# Side-chain swaps in an antibody Fv against acylphosphatase

The target was acylphosphatase, a small enzyme that hydrolyses acyl phosphates. The Fv was modelled against a site spanning one helix, an acidic stretch of strand beside it, and neighbouring strands and loops.

Target sequence: MSNQRIRIFVTGRVQGVFFRQTLKTRAIQNDVFGWVKNLKDGRVEAVLEGDEENVSRLIEWAHGGPANAIVEDVEIRNEKYTGEFSKFDVLY

Starting Fv: VH: EVQLVQSGAEVKKPGSSVKVSCKASGGIFLSSIFSWVRQAPGQGLEWMGGIYLIQDFTNYAQKFQGRVTITADESTSTAYMELSSLRSEDTAVYYCARKIKSYYDPESSAWSWGQGTLVTVSS VL: NFMLTQPHSVSESPGKTVTISCTRSSGDIRNSRVYWYQQRPGSAPTTVIYRNDERPSGVPDRFSGSIDSSSNSASLTISGLKTEDEADYYCQSTDTTTFVGVFGGGTKLTVL

The two are predicted to dock like this:
Amino acid sequence: MSNQRIRIFVTGRVQGVFFRQTLKTRAIQNDVFGWVKNLKDGRVEAVLEGDEENVSRLIEWAHGGPANAIVEDVEIRNEKYTGEFSKFDVLY
Amino acid sequence: EVQLVQSGAEVKKPGSSVKVSCKASGGIFLSSIFSWVRQAPGQGLEWMGGIYLIQDFTNYAQKFQGRVTITADESTSTAYMELSSLRSEDTAVYYCARKIKSYYDPESSAWSWGQGTLVTVSS
Amino acid sequence: NFMLTQPHSVSESPGKTVTISCTRSSGDIRNSRVYWYQQRPGSAPTTVIYRNDERPSGVPDRFSGSIDSSSNSASLTISGLKTEDEADYYCQSTDTTTFVGVFGGGTKLTVL
């Protein structure tokens, strides 16, 4: 098992649909750390850090999102694991 | 590995309907997004509507609202587009296109296109 | 909904490089992914670029895509032009408020 850090950008109807809050809940349930925020261009950005399998499952969930979301695409960027996070935050 | 095979060409009279099928193979069918796109002779590509199977969400271009119906049948891995109240200006090649959203197979997000179905509306 | 504007035609000699632009009229180009399709005469479209800048297997690496947020546009660049690249090229994106698909008007590439 290896630790992983992934940055994602989510496009679609993804703001104002509890996407950030639901992602936080699922991240906590899967021991994934980092943050999520809304971007001014309408996307959602997140940094996900933790066990590779748990991070991968969270990203797969993000392709569907919460019930009221309609996800068009999820952009994925691999980053170097840092271990800097001790929680998962919604940033405003 | 993703393939789309459409039903054959059709000749229709004005006022009738046409239903074009698009049989998909490869990937997880219910993770699909299907789009229907037409092209009149000598013209560009025109989006008609699409279906997001995960969300069970269907949307249509305003121009076709009320005349187009898009459906899918998981048991046959087939998407359908039905266009009613046909006019001579509906003469076009009708294409289906499919992408699959998955982290585990990112290349499946590239749209695959069917071969096209010519619908001719005689007037 | 927004519009995507492409040049009607472009031409260039074999071996040279061409860039086809795709400008979004309203909203941020980064809000949705941009796709590029090649359509040869008498054939169905095929995807040459997906998710702004990625190539499907089998598409030559001389095809590239890019996004420019300052001009609110996408570009398809084809280097080392071959006569087989002569085709119509379409950009496409999705309006994420209505989920209406939006195609550019298409660009006829002529390789002289």

All structures and binding effects here were computed, and experiments would be needed to confirm them. H: and L: mark the binder's heavy and light chains, and target residues carry no prefix. Numbering is sequential along each chain and follows no antibody scheme. Each round was compared with the parent sequence, meaning the best design up to that point, and swaps were carried forward only where stated.

1. The first swap was L:Ser32 to Gly in CDR-L1, where the serine hydrogen-bonded to Glu72. Built from the parent sequence, this variant was predicted to be the weaker binder. It could not be placed reliably on the target, so its contacts offered no explanation, though losing the hydroxyl or loosening the loop could have contributed.

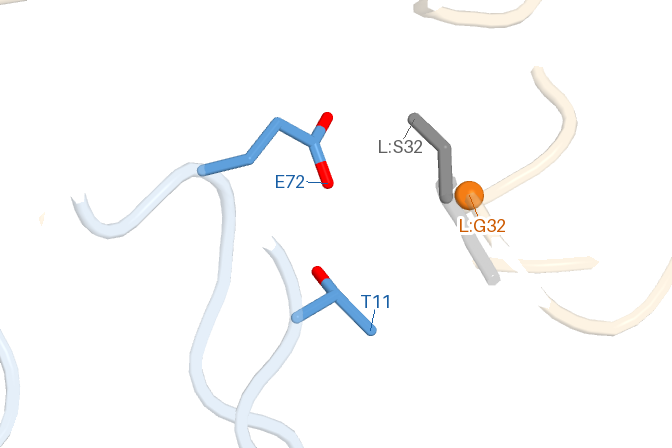
L:Ser32 to Gly, with the old side chain in gray, the new residue in orange, and the target's Thr11 and Glu72 in blue. Each close-up shows one of several predicted models, with close polar atoms joined by dashes; only those that persist from model to model count as bonds in the text.

2. H:Tyr104 to Arg replaced a CDR-H3 ring lying against Glu60 on the helix. The model expected binding to hold. The arginine hydrogen-bonded to Ser56, while H:Tyr52 left Ile70 and H:Gln55 moved its bond from the backbone of Gly64 to that of His63. No salt bridge to Glu60 appeared, and the exchanges seemed to cancel.

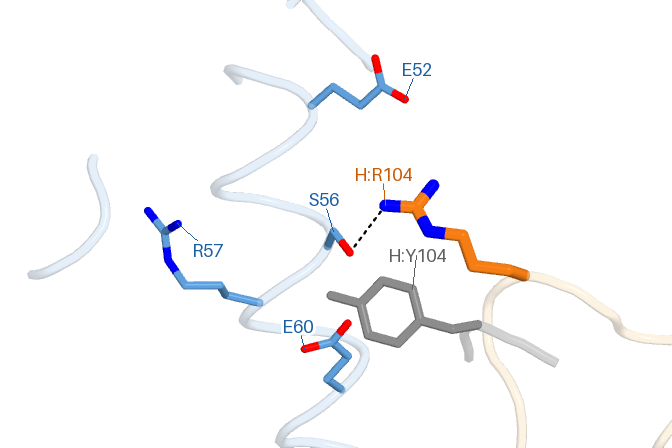
H:Tyr104 to Arg, with target residues Glu52, Ser56, Arg57 and Glu60.

3. L:Arg30 to Thr removed a CDR-L1 charge that paired with Asp41 but also sat near Arg43. With threonine introduced, predicted affinity held steady. It hydrogen-bonded to Asp41 and, through its backbone, to Arg43, while L:Arg33 lost its salt bridge to Asp73. The new bonds and reduced repulsion may have offset the lost ion pairs.

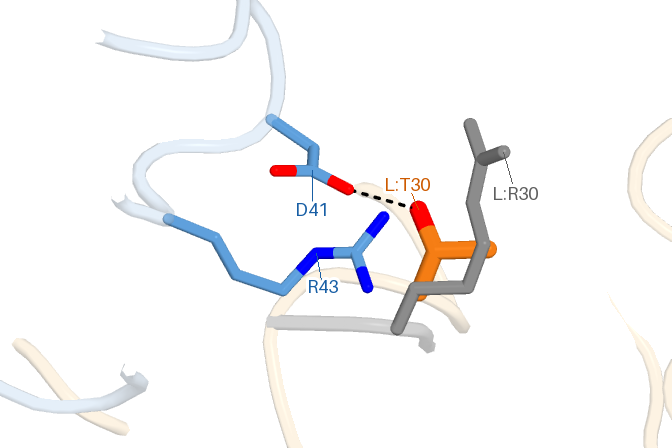
L:Arg30 to Thr beside the target's Asp41 and Arg43.

4. H:Ile54 to Leu, at a CDR-H2 position without a consistent target contact, came with L:Arg30 to Gly, which again removed the partner of Asp41. Once both were in, computed affinity was essentially unchanged. The leucine grazed His63 and Gly64, and the glycine backbone bonded to Arg43. Together with the threonine result, this suggested that the L:Arg30 side chain added little overall.

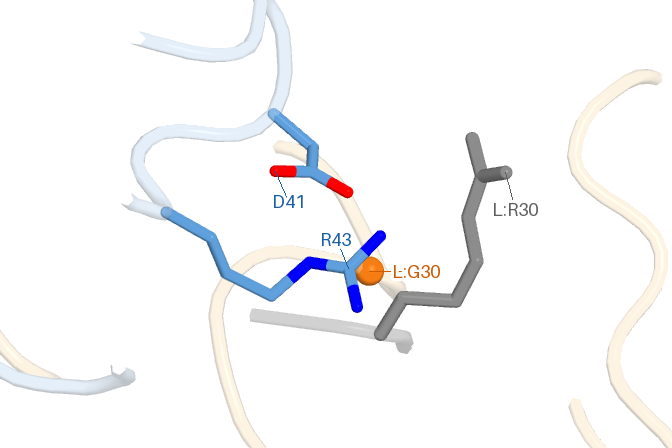
L:Arg30 to Gly beside the target's Asp41 and Arg43.

5. L:Phe99 to Tyr added a hydroxyl to the CDR-L3 ring nestled against Gly12, Arg13 and Ile70. The variant was predicted to be a far weaker binder than the parent sequence. No dependable bound arrangement emerged, so it remained a guess that this patch lacked room or a bonding partner for the hydroxyl.

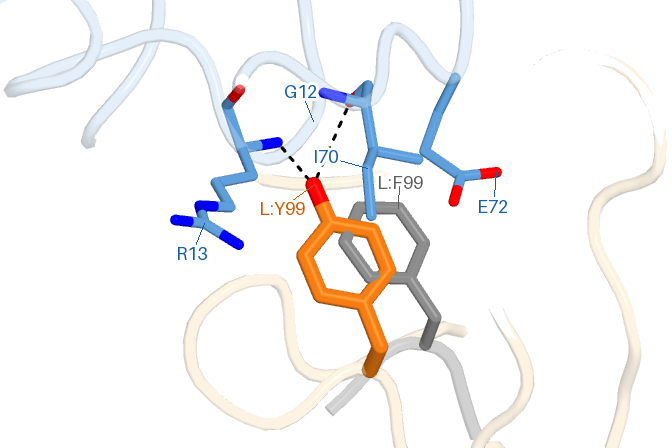
L:Phe99 to Tyr among target residues Gly12, Arg13, Ile70 and Glu72.

6. L:Phe99 to Met exchanged the same ring, over Gly12, Arg13 and Ile70, for an unbranched side chain. The model expected binding to rise sharply, and this became the parent sequence. Methionine kept all three contacts. Elsewhere, H:Ile54 and H:Gln55 engaged His63 and H:Tyr103 bonded to Gln4, although H:Lys99 lost its salt bridge to Glu72. A flexible nonpolar chain probably fitted better than either ring and let the heavy chain settle against the helix.

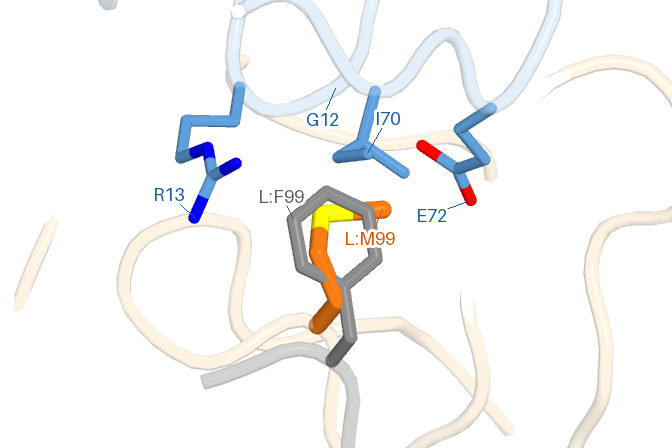
L:Phe99 to Met among target residues Gly12, Arg13, Ile70 and Glu72.

7. L:Arg51 to Glu reversed a CDR-L2 charge that formed a salt bridge with Asp73 and bonded to the Val74 backbone. With glutamate introduced, predicted affinity fell steeply. It still touched Asp73, now acid against acid, and the heavy chain lost contacts with His63, Gly64 and Glu72. Repulsion at this strand probably unsettled the wider interface.

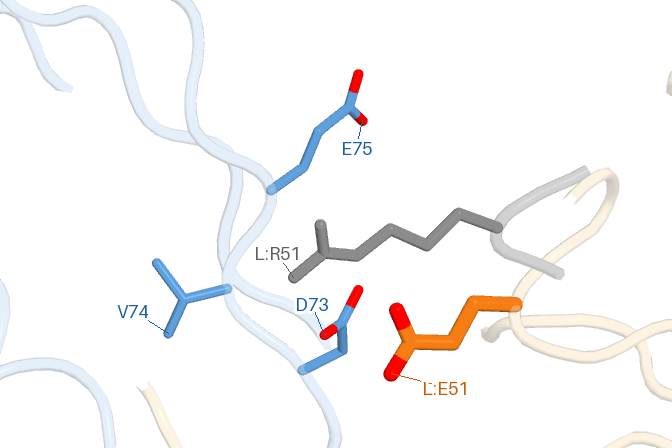
L:Arg51 to Glu, with the target's Asp73, Val74 and Glu75.

8. H:Ser102 to Lys lengthened a CDR-H3 residue that only brushed His63. Once lysine was in the sequence, computed affinity stayed about the same. It made equally scant contact with His63, and H:Tyr103 lost its bond to Gln4. The added charge apparently found no partner, despite the nearby Glu60.

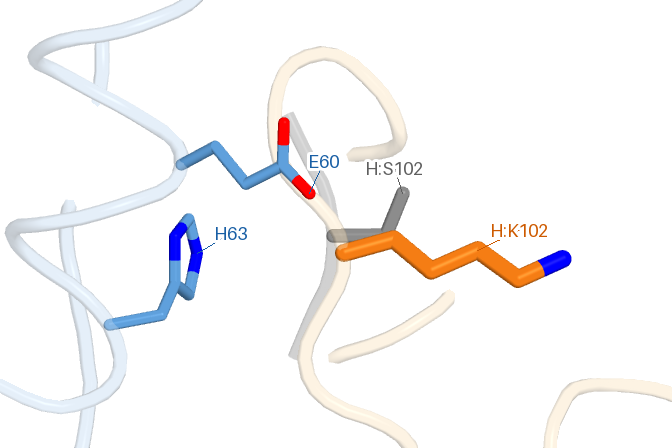
H:Ser102 to Lys, with the target's Glu60 and His63.

9. H:Tyr103 to Phe took the hydroxyl from a CDR-H3 residue that bonded to Gln4 and rested on Ser56, Ile59 and Ile76. This variant was predicted to bind neither more strongly nor more weakly. Phenylalanine merely skimmed His63, and the contacts did not explain why giving up that packing cost so little.

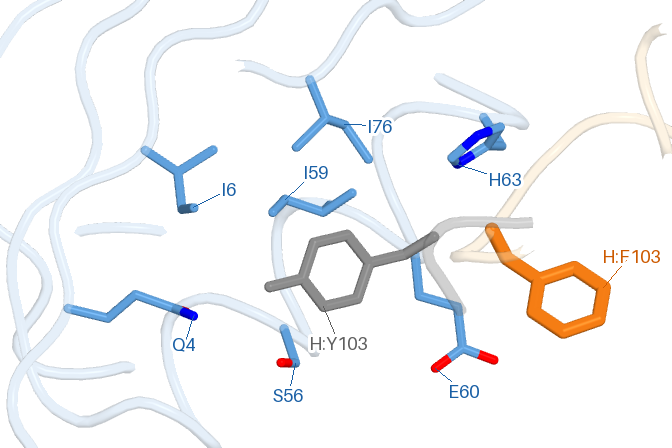
H:Tyr103 to Phe, with target residues including Gln4, Ser56, Ile59, His63 and Ile76.

10. H:Lys101 to Asn in CDR-H3 was paired with L:Asn31 to Ser in CDR-L1. The lysine had leaned on His63 and bonded to the backbones of His63 and Val71, while L:Asn31 had bonded to the Asp41 backbone. The model expected a large rise in binding, and both swaps entered the parent sequence. H:Asn101 stayed against His63 and bonded to the Glu72 backbone, L:Ser31 made only glancing contacts, and H:Tyr104 reached Ser56. A short amide may have suited the space between helix and strand, but neither swap could be credited alone.

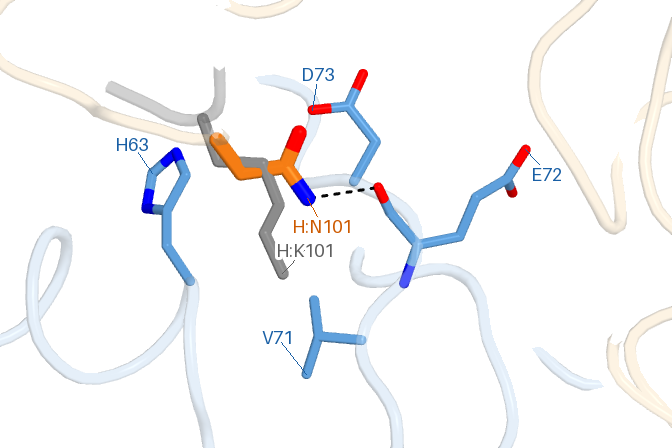
H:Lys101 to Asn, with target residues His63, Val71, Glu72 and Asp73.

11. H:Asn101 to Arg replaced that amide at His63 and Glu72, while L:Asp28 to His removed a CDR-L1 acid lying against Asp41. With both introduced, predicted affinity fell. Arginine bonded to the His63 and Val71 backbones, as lysine had, and histidine stayed against Asp41. H:Tyr103 lost its backbone bond to Glu60 and H:Tyr104 left Ser56. The long cation may have displaced CDR-H3, though the two swaps were not tested apart.

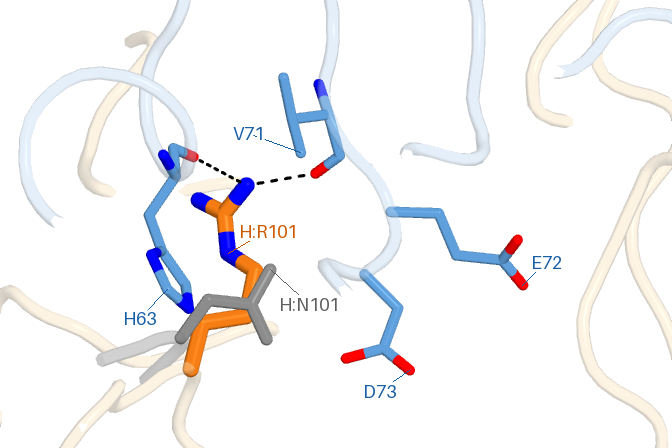
H:Asn101 to Arg, with target residues His63, Val71, Glu72 and Asp73.

12. L:Ser31 to Pro altered a residue in faint contact with Thr11, Gly12, Asp41, Arg43 and Glu72. Once proline was in place, computed affinity was much the same. Its ring lay against Asp41, while L:Asp28 lost contact with that residue, so one contact seemed to substitute for another.

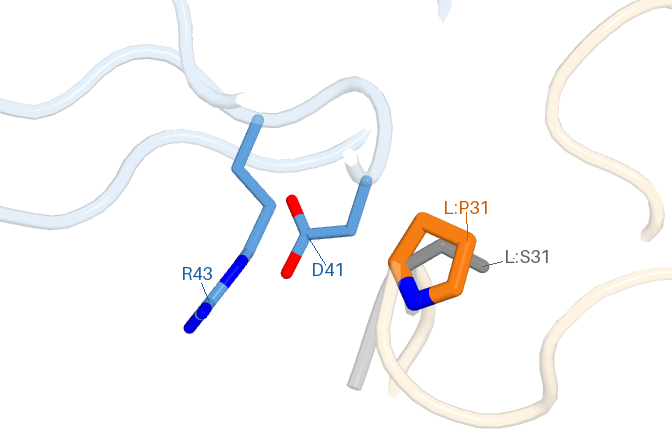
L:Ser31 to Pro beside the target's Asp41 and Arg43.

13. L:Arg33 to Tyr replaced a CDR-L1 residue that stretched along the acidic strand, forming salt bridges with Asp73 and Glu75 and bonding through its backbone to Glu72. The variant was predicted to bind about as well as the parent sequence. Tyrosine covered Thr11, Asp73 and Glu75 and hydrogen-bonded to the last, while H:Ile33 and L:Ser32 picked up Glu72. These gains plausibly compensated for the salt bridges.

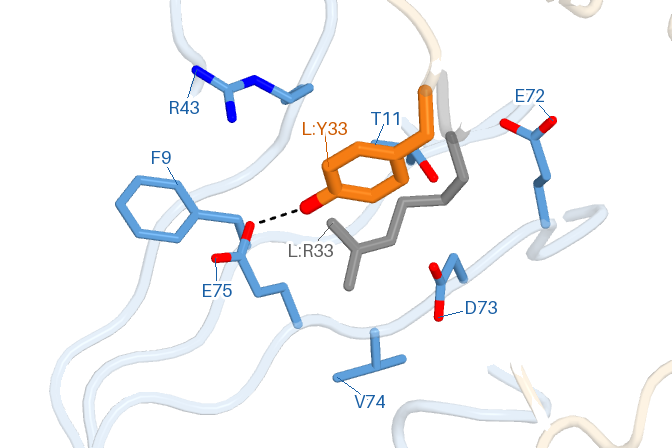
L:Arg33 to Tyr, with target residues including Thr11, Glu72, Asp73 and Glu75.

14. L:Arg33 to Asn gave up the same salt bridges to Asp73 and Glu75 for a small amide. The model expected binding to rise, and the swap joined the parent sequence. Asparagine hydrogen-bonded to Asp73, and L:Arg51 shifted its packing from Asp73 to Glu75. H:Ile33 and L:Ser32 engaged Glu72, but they had done so with tyrosine too, so the advantage more likely came from a compact fit at Asp73.

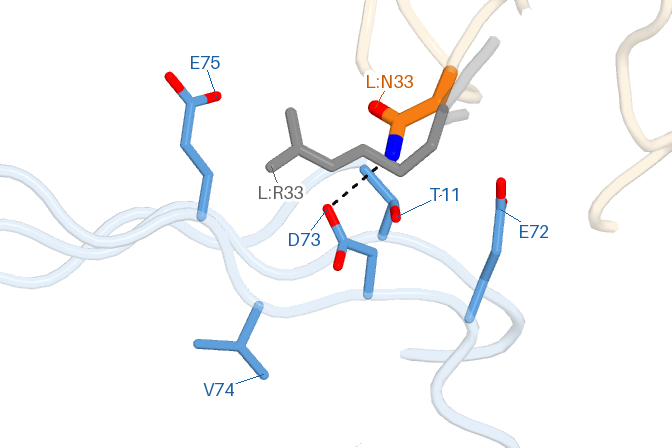
L:Arg33 to Asn, with the target's Thr11 and Glu72 through Glu75.

15. L:Arg51 to Tyr changed the residue now paired with Asp73 and resting on Glu75. With tyrosine introduced, predicted affinity fell. The ring touched both acids and new polar contacts formed elsewhere in the light chain, but H:Ile54 and H:Gln55 lost contacts with His63. As with glutamate, the result suggested that positive charge mattered here.

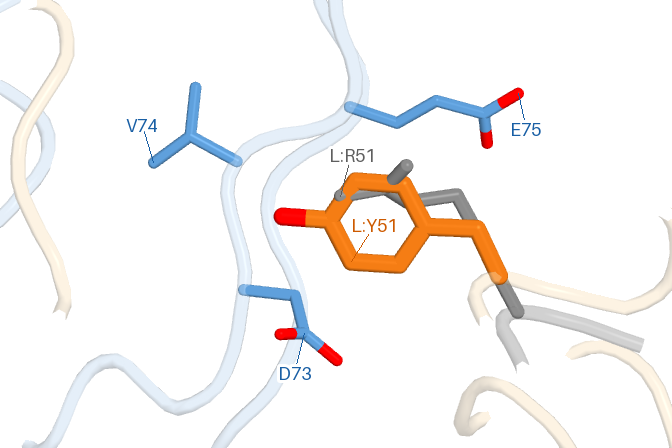
L:Arg51 to Tyr, with the target's Asp73, Val74 and Glu75.

16. H:Lys99 to Val and H:Ser102 to Thr came together in CDR-H3. The lysine had bonded to the Glu72 backbone and paired with Asp73, and the serine by now bonded to Glu60. Once both were in, computed affinity was lower. Valine made no lasting contact, and threonine only grazed Glu60 and His63. Lost polar interactions at either position could have been responsible.

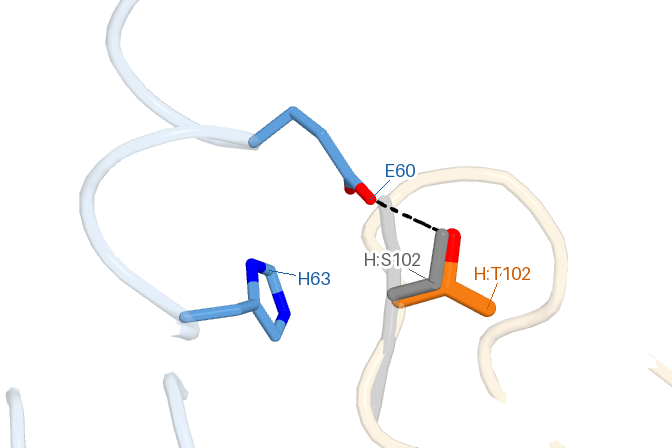
H:Ser102 to Thr, with the target's Glu60 and His63.

17. L:Thr94 to Leu and L:Thr96 to Asn changed two CDR-L3 residues, the first just reaching Glu72 and the second lying against Gly12. The double variant was predicted to be neither the stronger nor the weaker binder. Leucine pressed against Glu72 and asparagine kept the Gly12 contact. Glu72 gained bonds from L:Asn33 and L:Tyr35 but lost one from L:Ser32, apparently an even trade.

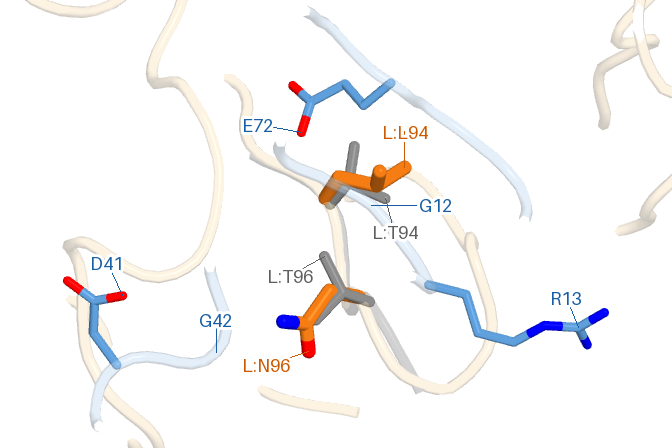
L:Thr94 to Leu and L:Thr96 to Asn, with target residues including Gly12, Arg13 and Glu72.

18. L:Ser31 to Arg put a long cation where serine had lightly touched Thr11, Asp41 and Arg43. The model expected binding to hold. Arginine lay against Asp41 without forming a salt bridge, and L:Arg30 lost its backbone bond to Arg43. Like the proline result, this pointed to a tolerant position.

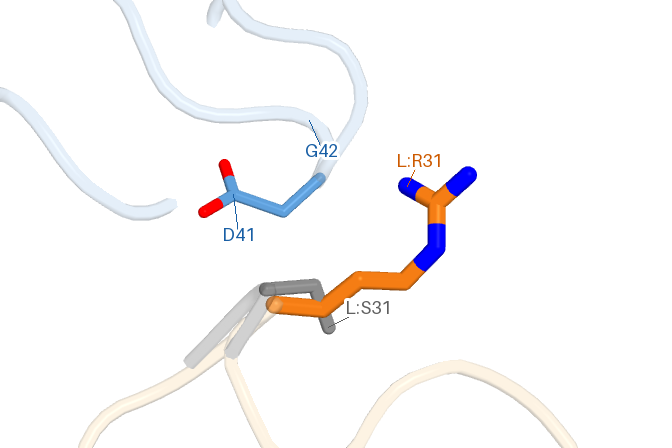
L:Ser31 to Arg beside the target's Asp41 and Gly42.

The best design overall came from round 14 and was predicted to bind far more strongly than the starting Fv. It carried H:Lys101 to Asn, L:Asn31 to Ser, L:Arg33 to Asn and L:Phe99 to Met.

Final Fv: VH: EVQLVQSGAEVKKPGSSVKVSCKASGGIFLSSIFSWVRQAPGQGLEWMGGIYLIQDFTNYAQKFQGRVTITADESTSTAYMELSSLRSEDTAVYYCARKINSYYDPESSAWSWGQGTLVTVSS VL: NFMLTQPHSVSESPGKTVTISCTRSSGDIRSSNVYWYQQRPGSAPTTVIYRNDERPSGVPDRFSGSIDSSSNSASLTISGLKTEDEADYYCQSTDTTTMVGVFGGGTKLTVL

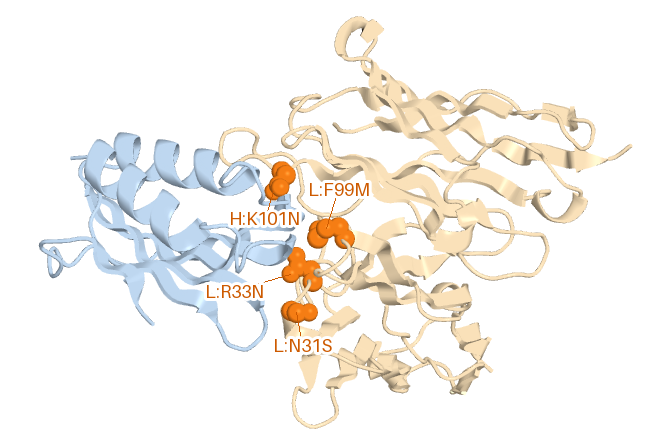
The whole final complex, with the target in pale blue, the binder in pale orange, and side chains that differ from the start as orange spheres.

Taken together, the predictions favored a binder that met the target's acidic strand with well-placed charges and short polar groups. L:Arg51 and H:Lys99 paired with Asp73, L:Asn33 hydrogen-bonded to it, and L:Ser32 bonded to Glu72. H:Asn101 lay against His63 and, in the final model, bonded to the Val71 backbone. The evidence for both heavy-chain positions came only from paired swaps. An acidic surface did not call for cations everywhere, since asparagine outperformed arginine at L:33.

Over Gly12, Arg13 and Ile70, the predictions favored flexible, nonpolar methionine at L:99. H:Tyr52 and H:Phe57 also covered Ile70 but were never varied. H:Tyr103 and H:Tyr104 lined the helix, each tolerating the one replacement tried, while L:30 and L:31 accepted quite different side chains. The changes to avoid, by these predictions, were tyrosine at L:99, glycine at L:32, and loss or especially reversal of the charge at L:51. Less certainly, they also argued against a long cation at H:101 and against giving up the polar contacts of H:Lys99 and H:Ser102 together.